# Antibody Fv variants against a thiamine-binding protein domain-containing protein

The target is a thiamine-binding protein domain-containing protein.

Target sequence: MLASFTILPFGVGEELKEHVAAVVALVADSGMDYRLGAMQTTIEGEQAEVMALIMRCHELMMERAPRVLTSITMDDRRGATGRLRGKVSDVEDVLLRGLEHE

Starting Fv, numbered sequentially along each chain: VH: QVQLVQSGAEVKKPGSSVKVSCKASGGTSKYATINWVRQAPGQGLEWMGGIRLKNGITNYAQKFQGRVTITADKSTSTAYMELSSLRSEDTAVYYCARSNILKLLGDKDVDVWGQGTTVTVSS VL: QSVLTQPPSASGTPGQRVTISCSGSSSKVDLPFANWYQQLPGTAPKLLIYDFNKRASGVPDRFSGSKSGTSASLAISGLQSEDEADYYCAAFDYIGSRWVFGGGIKLTVL

Folding the sequences together gives this model.
Amino acid sequence: MLASFTILPFGVGEELKEHVAAVVALVADSGMDYRLGAMQTTIEGEQAEVMALIMRCHELMMERAPRVLTSITMDDRRGATGRLRGKVSDVEDVLLRGLEHE
Amino acid sequence: QVQLVQSGAEVKKPGSSVKVSCKASGGTSKYATINWVRQAPGQGLEWMGGIRLKNGITNYAQKFQGRVTITADKSTSTAYMELSSLRSEDTAVYYCARSNILKLLGDKDVDVWGQGTTVTVSS
Amino acid sequence: QSVLTQPPSASGTPGQRVTISCSGSSSKVDLPFANWYQQLPGTAPKLLIYDFNKRASGVPDRFSGSKSGTSASLAISGLQSEDEADYYCAAFDYIGSRWVFGGGIKLTVL
């Protein structure tokens, strides 16, 4: 499973960077393949692993903020693995082929 | 039920190395980290380092960086901690302990401990 | 030791309620995953409380955990002689990707 998620805390003020750093550290400590984006964090693993990690990140933020909004987008393909890097490469390959073969 | 069973007590001379094993029985989640924690006589618990079972990534306490090596063998469900350049101050009970942060709601961290391995460093 | 501080000892009599504390060294230390361990003499540590207030399986409900600011507390009600042990708090330092243990507290039951 490939999933992207965002975790938005409310009512935290100046400590936002430290709360975000805690979530990033939890993702990194899990050992799951991940990519940090400007707008979202993307992870790849077995479905149960992915959902558990996202929920743990949500719980972590709930201990720091009175309200948390978590958004999840799941991209799941039977039998596929290694899609985190491959997804970016597929777009790049299409662009390169389009430029060369018109 | 998960149990962690460690290798037996060892007596070592200063300057030598020790390698302690920690075998998981009853199955261990691939999400788990095997941690090594030591306790010198009359002292508190001191985290030495750990290994993530899924990818083999290790983290070490700064105090032990360069002297400790932690490894795992998935085929035997066994983790190892090797401490080199032993001194008398390394006399302690060495524990392995599982942590597992990837459980659905209500995860436990450091929830299973081995029985401990006594390492005595003497001339 | 600079991250998690515990008093060195505490005491109580059977039937009393005792509370032992664990303090972070700065406001930036995060205790949402603070654990409490009991270590009986000559044995490995045993998990009592995880995530600051959740009891591990098989732990009596007279053990409870709480959090306030940068501090975590373990409370033992109806104190019994078998509760005489060392108690440790521990937390994960997400910046350093490492576990930190408090110095431990020896609880004596008089």

All structures and binding effects here come from computation, not experiment.

## VH D107V and VL D30Q/F52K

The bottom line on VH D107V with VL D30Q/F52K is that predicted binding is essentially unaffected. VL Q30 hydrogen-bonds to target R64 where the aspartate forms a salt bridge, while VL K52 replaces packing against target E63 with a salt bridge. The lost and gained charge pairs may offset each other. VH 107 has no stable target contact in either form. The starting Fv remains the parent sequence.

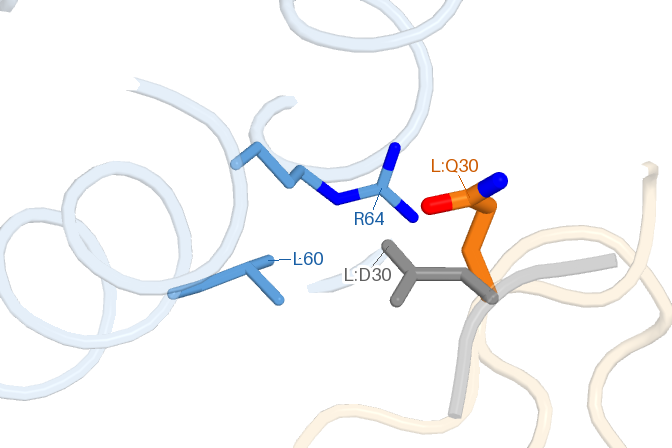
VL D30Q beside target L60 and R64, with the old side chain in gray, the new one in orange and target residues in blue. Each close-up shows one of several predicted models, with close polar atoms joined by dashes; the text goes by what most predictions agree on, which may be fewer bonds.

## VH L105Y

VH L105Y likely leaves complex formation about the same. Neither leucine nor tyrosine at this CDR-H3 position engages the target consistently, and the swap is not kept.

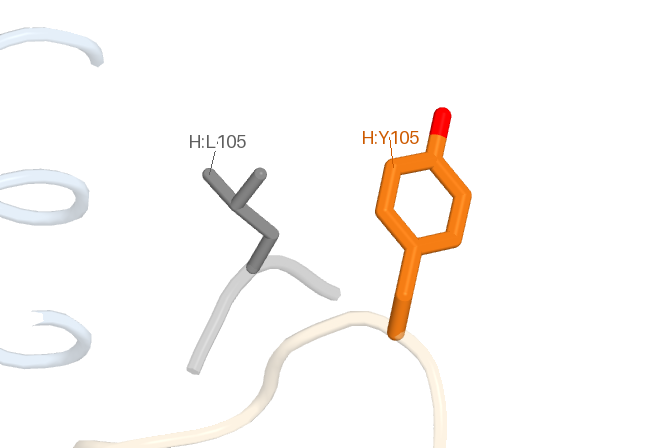
VH L105Y, with the parent overlaid on the mutant's pose and no target residue near enough to draw.

## VH I57K/L105P

With the change VH I57K/L105P, the binder's modelled hold on the target is tighter. Neither position makes a lasting target contact before or after. Elsewhere, VH L104 gains packing against target E49, and VL Y94 loses it against target A25. Proline may restrain CDR-H3 in a useful shape, but the contacts do not clearly explain the gain or assign it to either swap. Both enter the parent sequence.

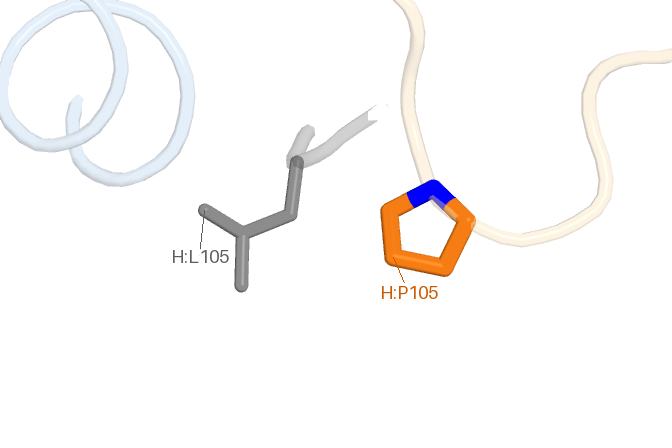
VH L105P, with the parent overlaid on the mutant's pose and no target residue within drawing range.

## VH N55E and VL D51W

For VH N55E with VL D51W, the bottom line is far poorer predicted binding. In the parent, VH N55 grazes target G31, and VL D51 in CDR-L2 forms a salt bridge with target R56. The mutant cannot be placed reliably on the target. Exchanging a charge partner for a bulky indole is a plausible cause, although the VH swap may contribute. Both are dropped.

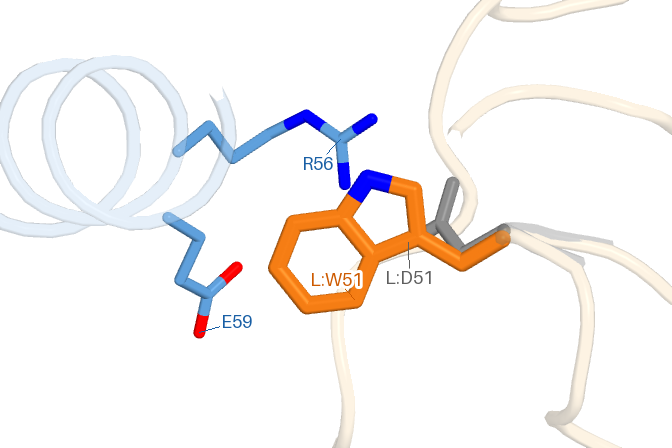
VL D51W near target R56 and E59, with the mutant overlaid on the parent's pose.

## VH R52L

VH R52L likely favors complex formation. The CDR-H2 arginine forms a salt bridge with target D29 and hydrogen-bonds to the backbone of target A28 and D29, whereas leucine rests against target S30 and G31. Target D29 acquires new partners: a salt bridge from VH K57 and a hydrogen bond from VL S97. This arrangement appears to add nonpolar contact at the helix end while keeping the carboxylate paired, outweighing lost packing of VH L104 on target E49 and VL F92 on target D29. The swap joins the parent sequence.

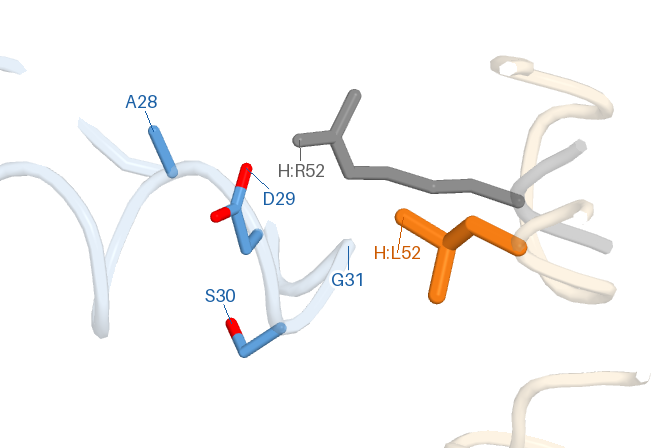
VH R52L with target A28, D29, S30 and G31.

## VH Y31D

The change VH Y31D makes the predicted hold far looser. The CDR-H1 tyrosine lies against target G31, M32 and E49, while the mutant has no dependable bound arrangement. Aspartate probably fails to cover this surface and may also repel target E49. The parent keeps tyrosine.

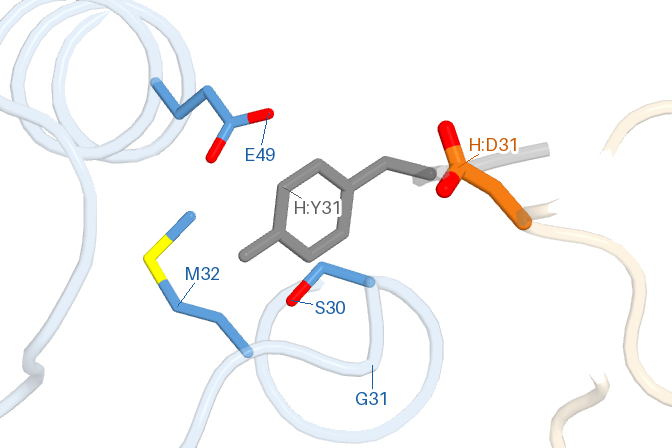
VH Y31D with target S30, G31, M32 and E49.

## VH L102V

The net result of VH L102V is poorer computed binding. Leucine in CDR-H3 reaches target E49 and L53, but valine retains only E49, suggesting it is too short for the hydrophobic contact. The salt bridge from VH K30 to target E49 and the hydrogen bond from the VH I101 backbone to target R56 also disappear. Leucine stays.

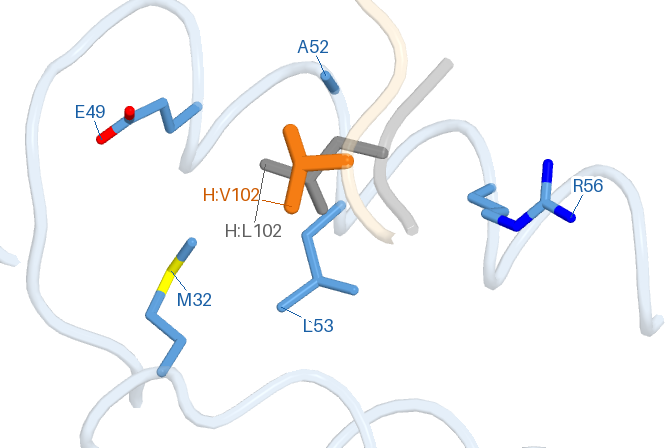
VH L102V with target M32, E49, A52, L53 and R56.

## VH Y31V and VL S27Y/Y94F

VH Y31V with VL S27Y/Y94F is expected to disfavor complex formation strongly. VH V31 contacts target S30 instead of G31, M32 and E49, and VH K30 loses its salt bridge. VL 27 trades a marginal contact with target R64 for packing against target E15, while VL 94 shifts from target A25 and L26 to L26 and L60. Losing the VH tyrosine is a plausible cause, given VH Y31D, but the effects are not separated. No swap is kept.

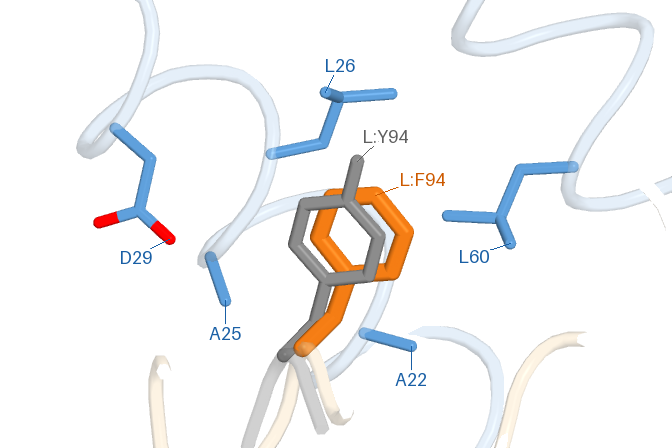
VL Y94F with target A22, A25, L26, D29 and L60.

## VH Y31T

Under the change VH Y31T, the modelled hold is looser. Threonine only brushes target S30 and E49. Despite new packing elsewhere, including VH K54 against target M32, the salt bridges from VH K30 to target E49 and VL D30 to target R64 are lost. Because threonine is neutral, the result suggests that the tyrosine's broad surface matters apart from any charge effect. The parent sequence stands.

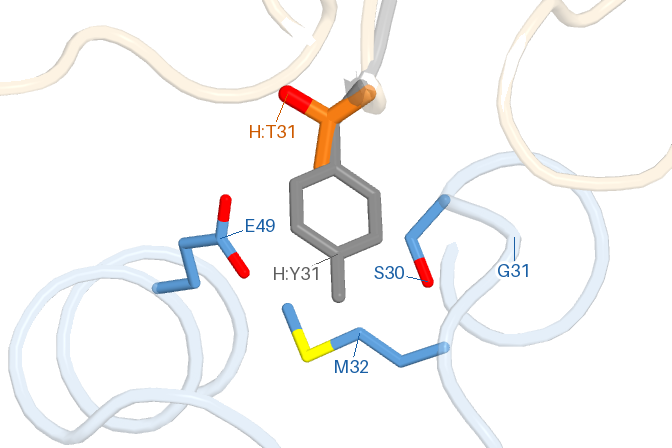
VH Y31T with target S30, G31, M32 and E49.

## VH K57Y and VL F33T

The bottom line on VH K57Y with VL F33T is much poorer predicted binding. VH K57 pairs with target D29, and VL F33 in CDR-L1 lies against target R56 and L60. Neither replacement maintains a target contact. A salt bridge and aromatic packing vanish together, so their separate costs are unknown. Both swaps are discarded.

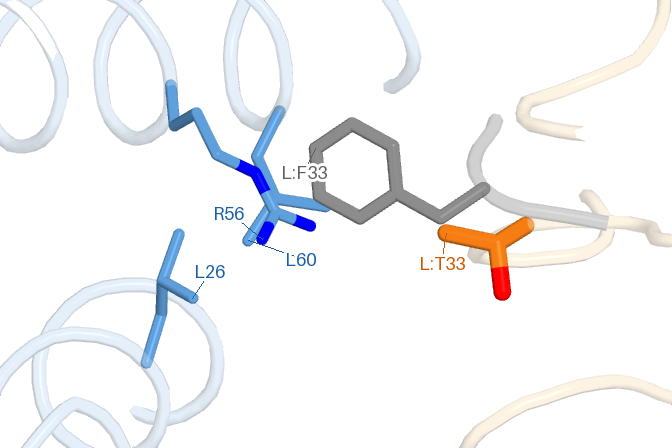
VL F33T with target L26, R56 and L60.

## VH Y31R and VL S27I/D30W

VH Y31R with VL S27I/D30W likely disfavors complex formation. Arginine preserves the tyrosine's packing partners and adds a hydrogen bond to the target G31 backbone and a salt bridge to target E49, although VH K30 loses its own bridge to that glutamate. Neither new VL residue engages the target steadily, and the VL D30 salt bridge to target R64 is gone. These losses may outweigh the arginine's contacts, whose effect is not isolated. The parent sequence is unchanged.

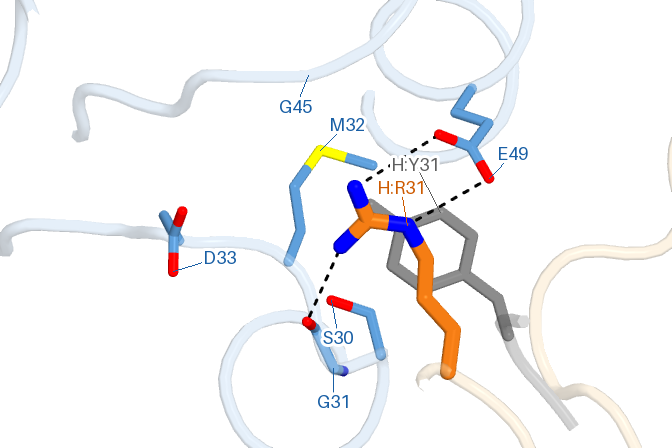
VH Y31R with target S30, G31, M32, D33, G45 and E49.

## VH L102P

The change VH L102P leaves the computed hold much looser. Leucine's packing against target E49 and L53 shrinks to a glancing contact with L53. VH L52 and I101 both lose packing against target S30, and the VH I101 backbone no longer bonds to target R56. Proline probably distorts the loop as well as shortening its reach, and it is not adopted.

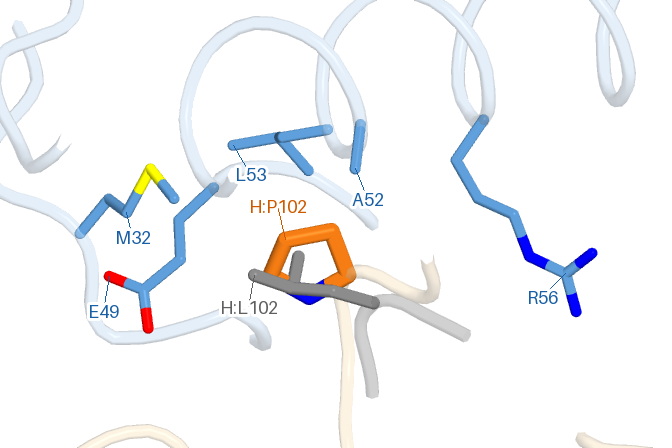
VH L102P with target M32, E49, A52, L53 and R56.

## VH K103E

On balance, VH K103E leaves predicted binding about the same. It removes a positive charge near target R56, but the glutamate only skims target A52 and forms no salt bridge. Added packing by VH L102 and L104 may be offset by lost contacts with target G31 and the lost VH I101 backbone bond to target R56. Lysine is retained.

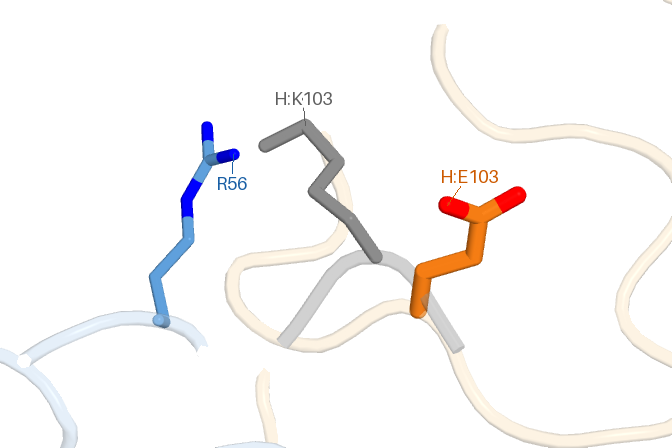
VH K103E with target R56.

## VH L104I and VL F52N/I95L

VH L104I with VL F52N/I95L likely favors complex formation. Each position goes from a marginal contact to a definite one: VH I104 sits against target E49, VL N52 hydrogen-bonds to target E63, and VL L95 covers target A21 and A22. VH L102 also gains target A52 and VL F33 gains target E63, while the VH K30 salt bridge and some packing on target G31 are lost. A closer fit to the helices may explain the gain, though no single swap can be credited. All three enter the parent sequence.

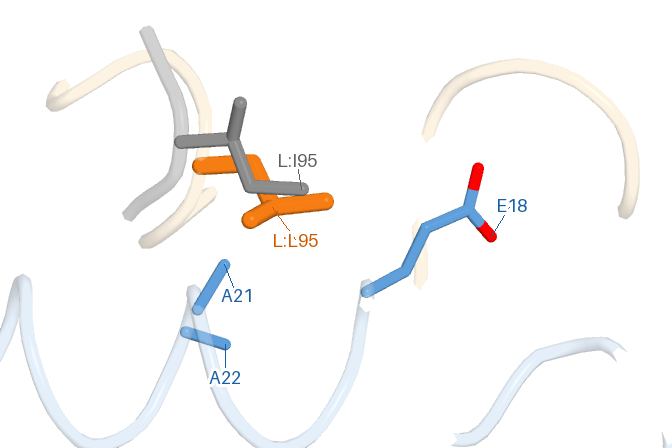
VL I95L with target E18, A21 and A22.

## VH K54N/K103P and VL D30G

With the change to VH K54N/K103P and VL D30G, the expected hold is looser. VH N54 keeps the hydrogen bond to the target G31 backbone but loses the lysine's packing there. VH P103 removes both the like-charge approach to target R56 and the packing against it. VL G30 gives up the salt bridge to target R64 and hardly reaches it. New contacts from the VL S27 backbone to target R64 and from VL K28 to target E18 apparently do not compensate, and the swaps are dropped.

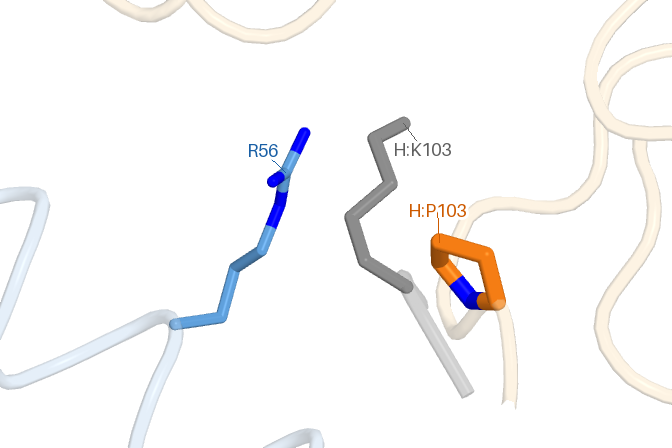
VH K103P with target R56.

## Combined swaps: VH R52L/I57K/L104I/L105P and VL F52N/I95L

The best design overall carries these six swaps. It is predicted to bind far better than the starting Fv, with moderate confidence in the modelled interface.

Final sequence: VH: QVQLVQSGAEVKKPGSSVKVSCKASGGTSKYATINWVRQAPGQGLEWMGGILLKNGKTNYAQKFQGRVTITADKSTSTAYMELSSLRSEDTAVYYCARSNILKIPGDKDVDVWGQGTTVTVSS VL: QSVLTQPPSASGTPGQRVTISCSGSSSKVDLPFANWYQQLPGTAPKLLIYDNNKRASGVPDRFSGSKSGTSASLAISGLQSEDEADYYCAAFDYLGSRWVFGGGIKLTVL

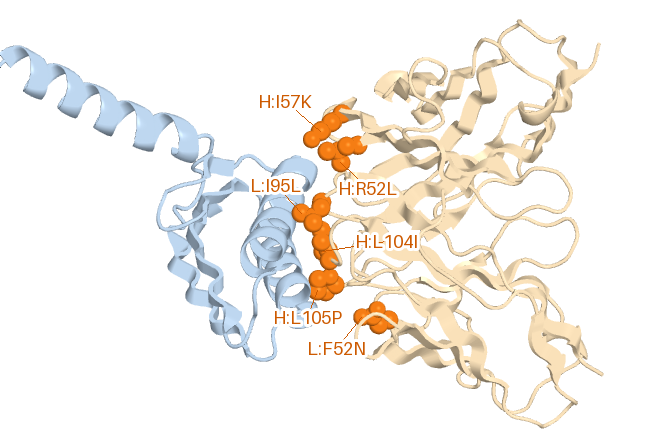
The whole final complex, with the target in pale blue, the binder in pale orange and side chains that differ from the start as orange spheres.

## What the target wants from a binder

The predictions favor substantial nonpolar side chains against the target's helices and adjoining loop. In VH, these are tyrosine at 31 against target M32 and E49, leucine at 52 against target S30, and leucine at 102 across target E49, A52 and L53, each supported by single swaps. Combined swaps also point to VL F33 over target R56 and L60, VL L95 on target A21 and A22, and VH I104 on target E49.

Around this packing, the favored design gives charged target residues complementary partners: VH K57 and VL S97 for target D29, VL D51 for target R56, VL D30 for target R64, and VL N52 and K67 for target E63.

The predictions argue against small or acidic residues at VH 31 and against valine or proline at VH 102, although proline is accommodated at VH 105, which makes no stable target contact. Less directly, they argue against shrinking VL F33 or removing a salt bridge without giving the target's charge another partner.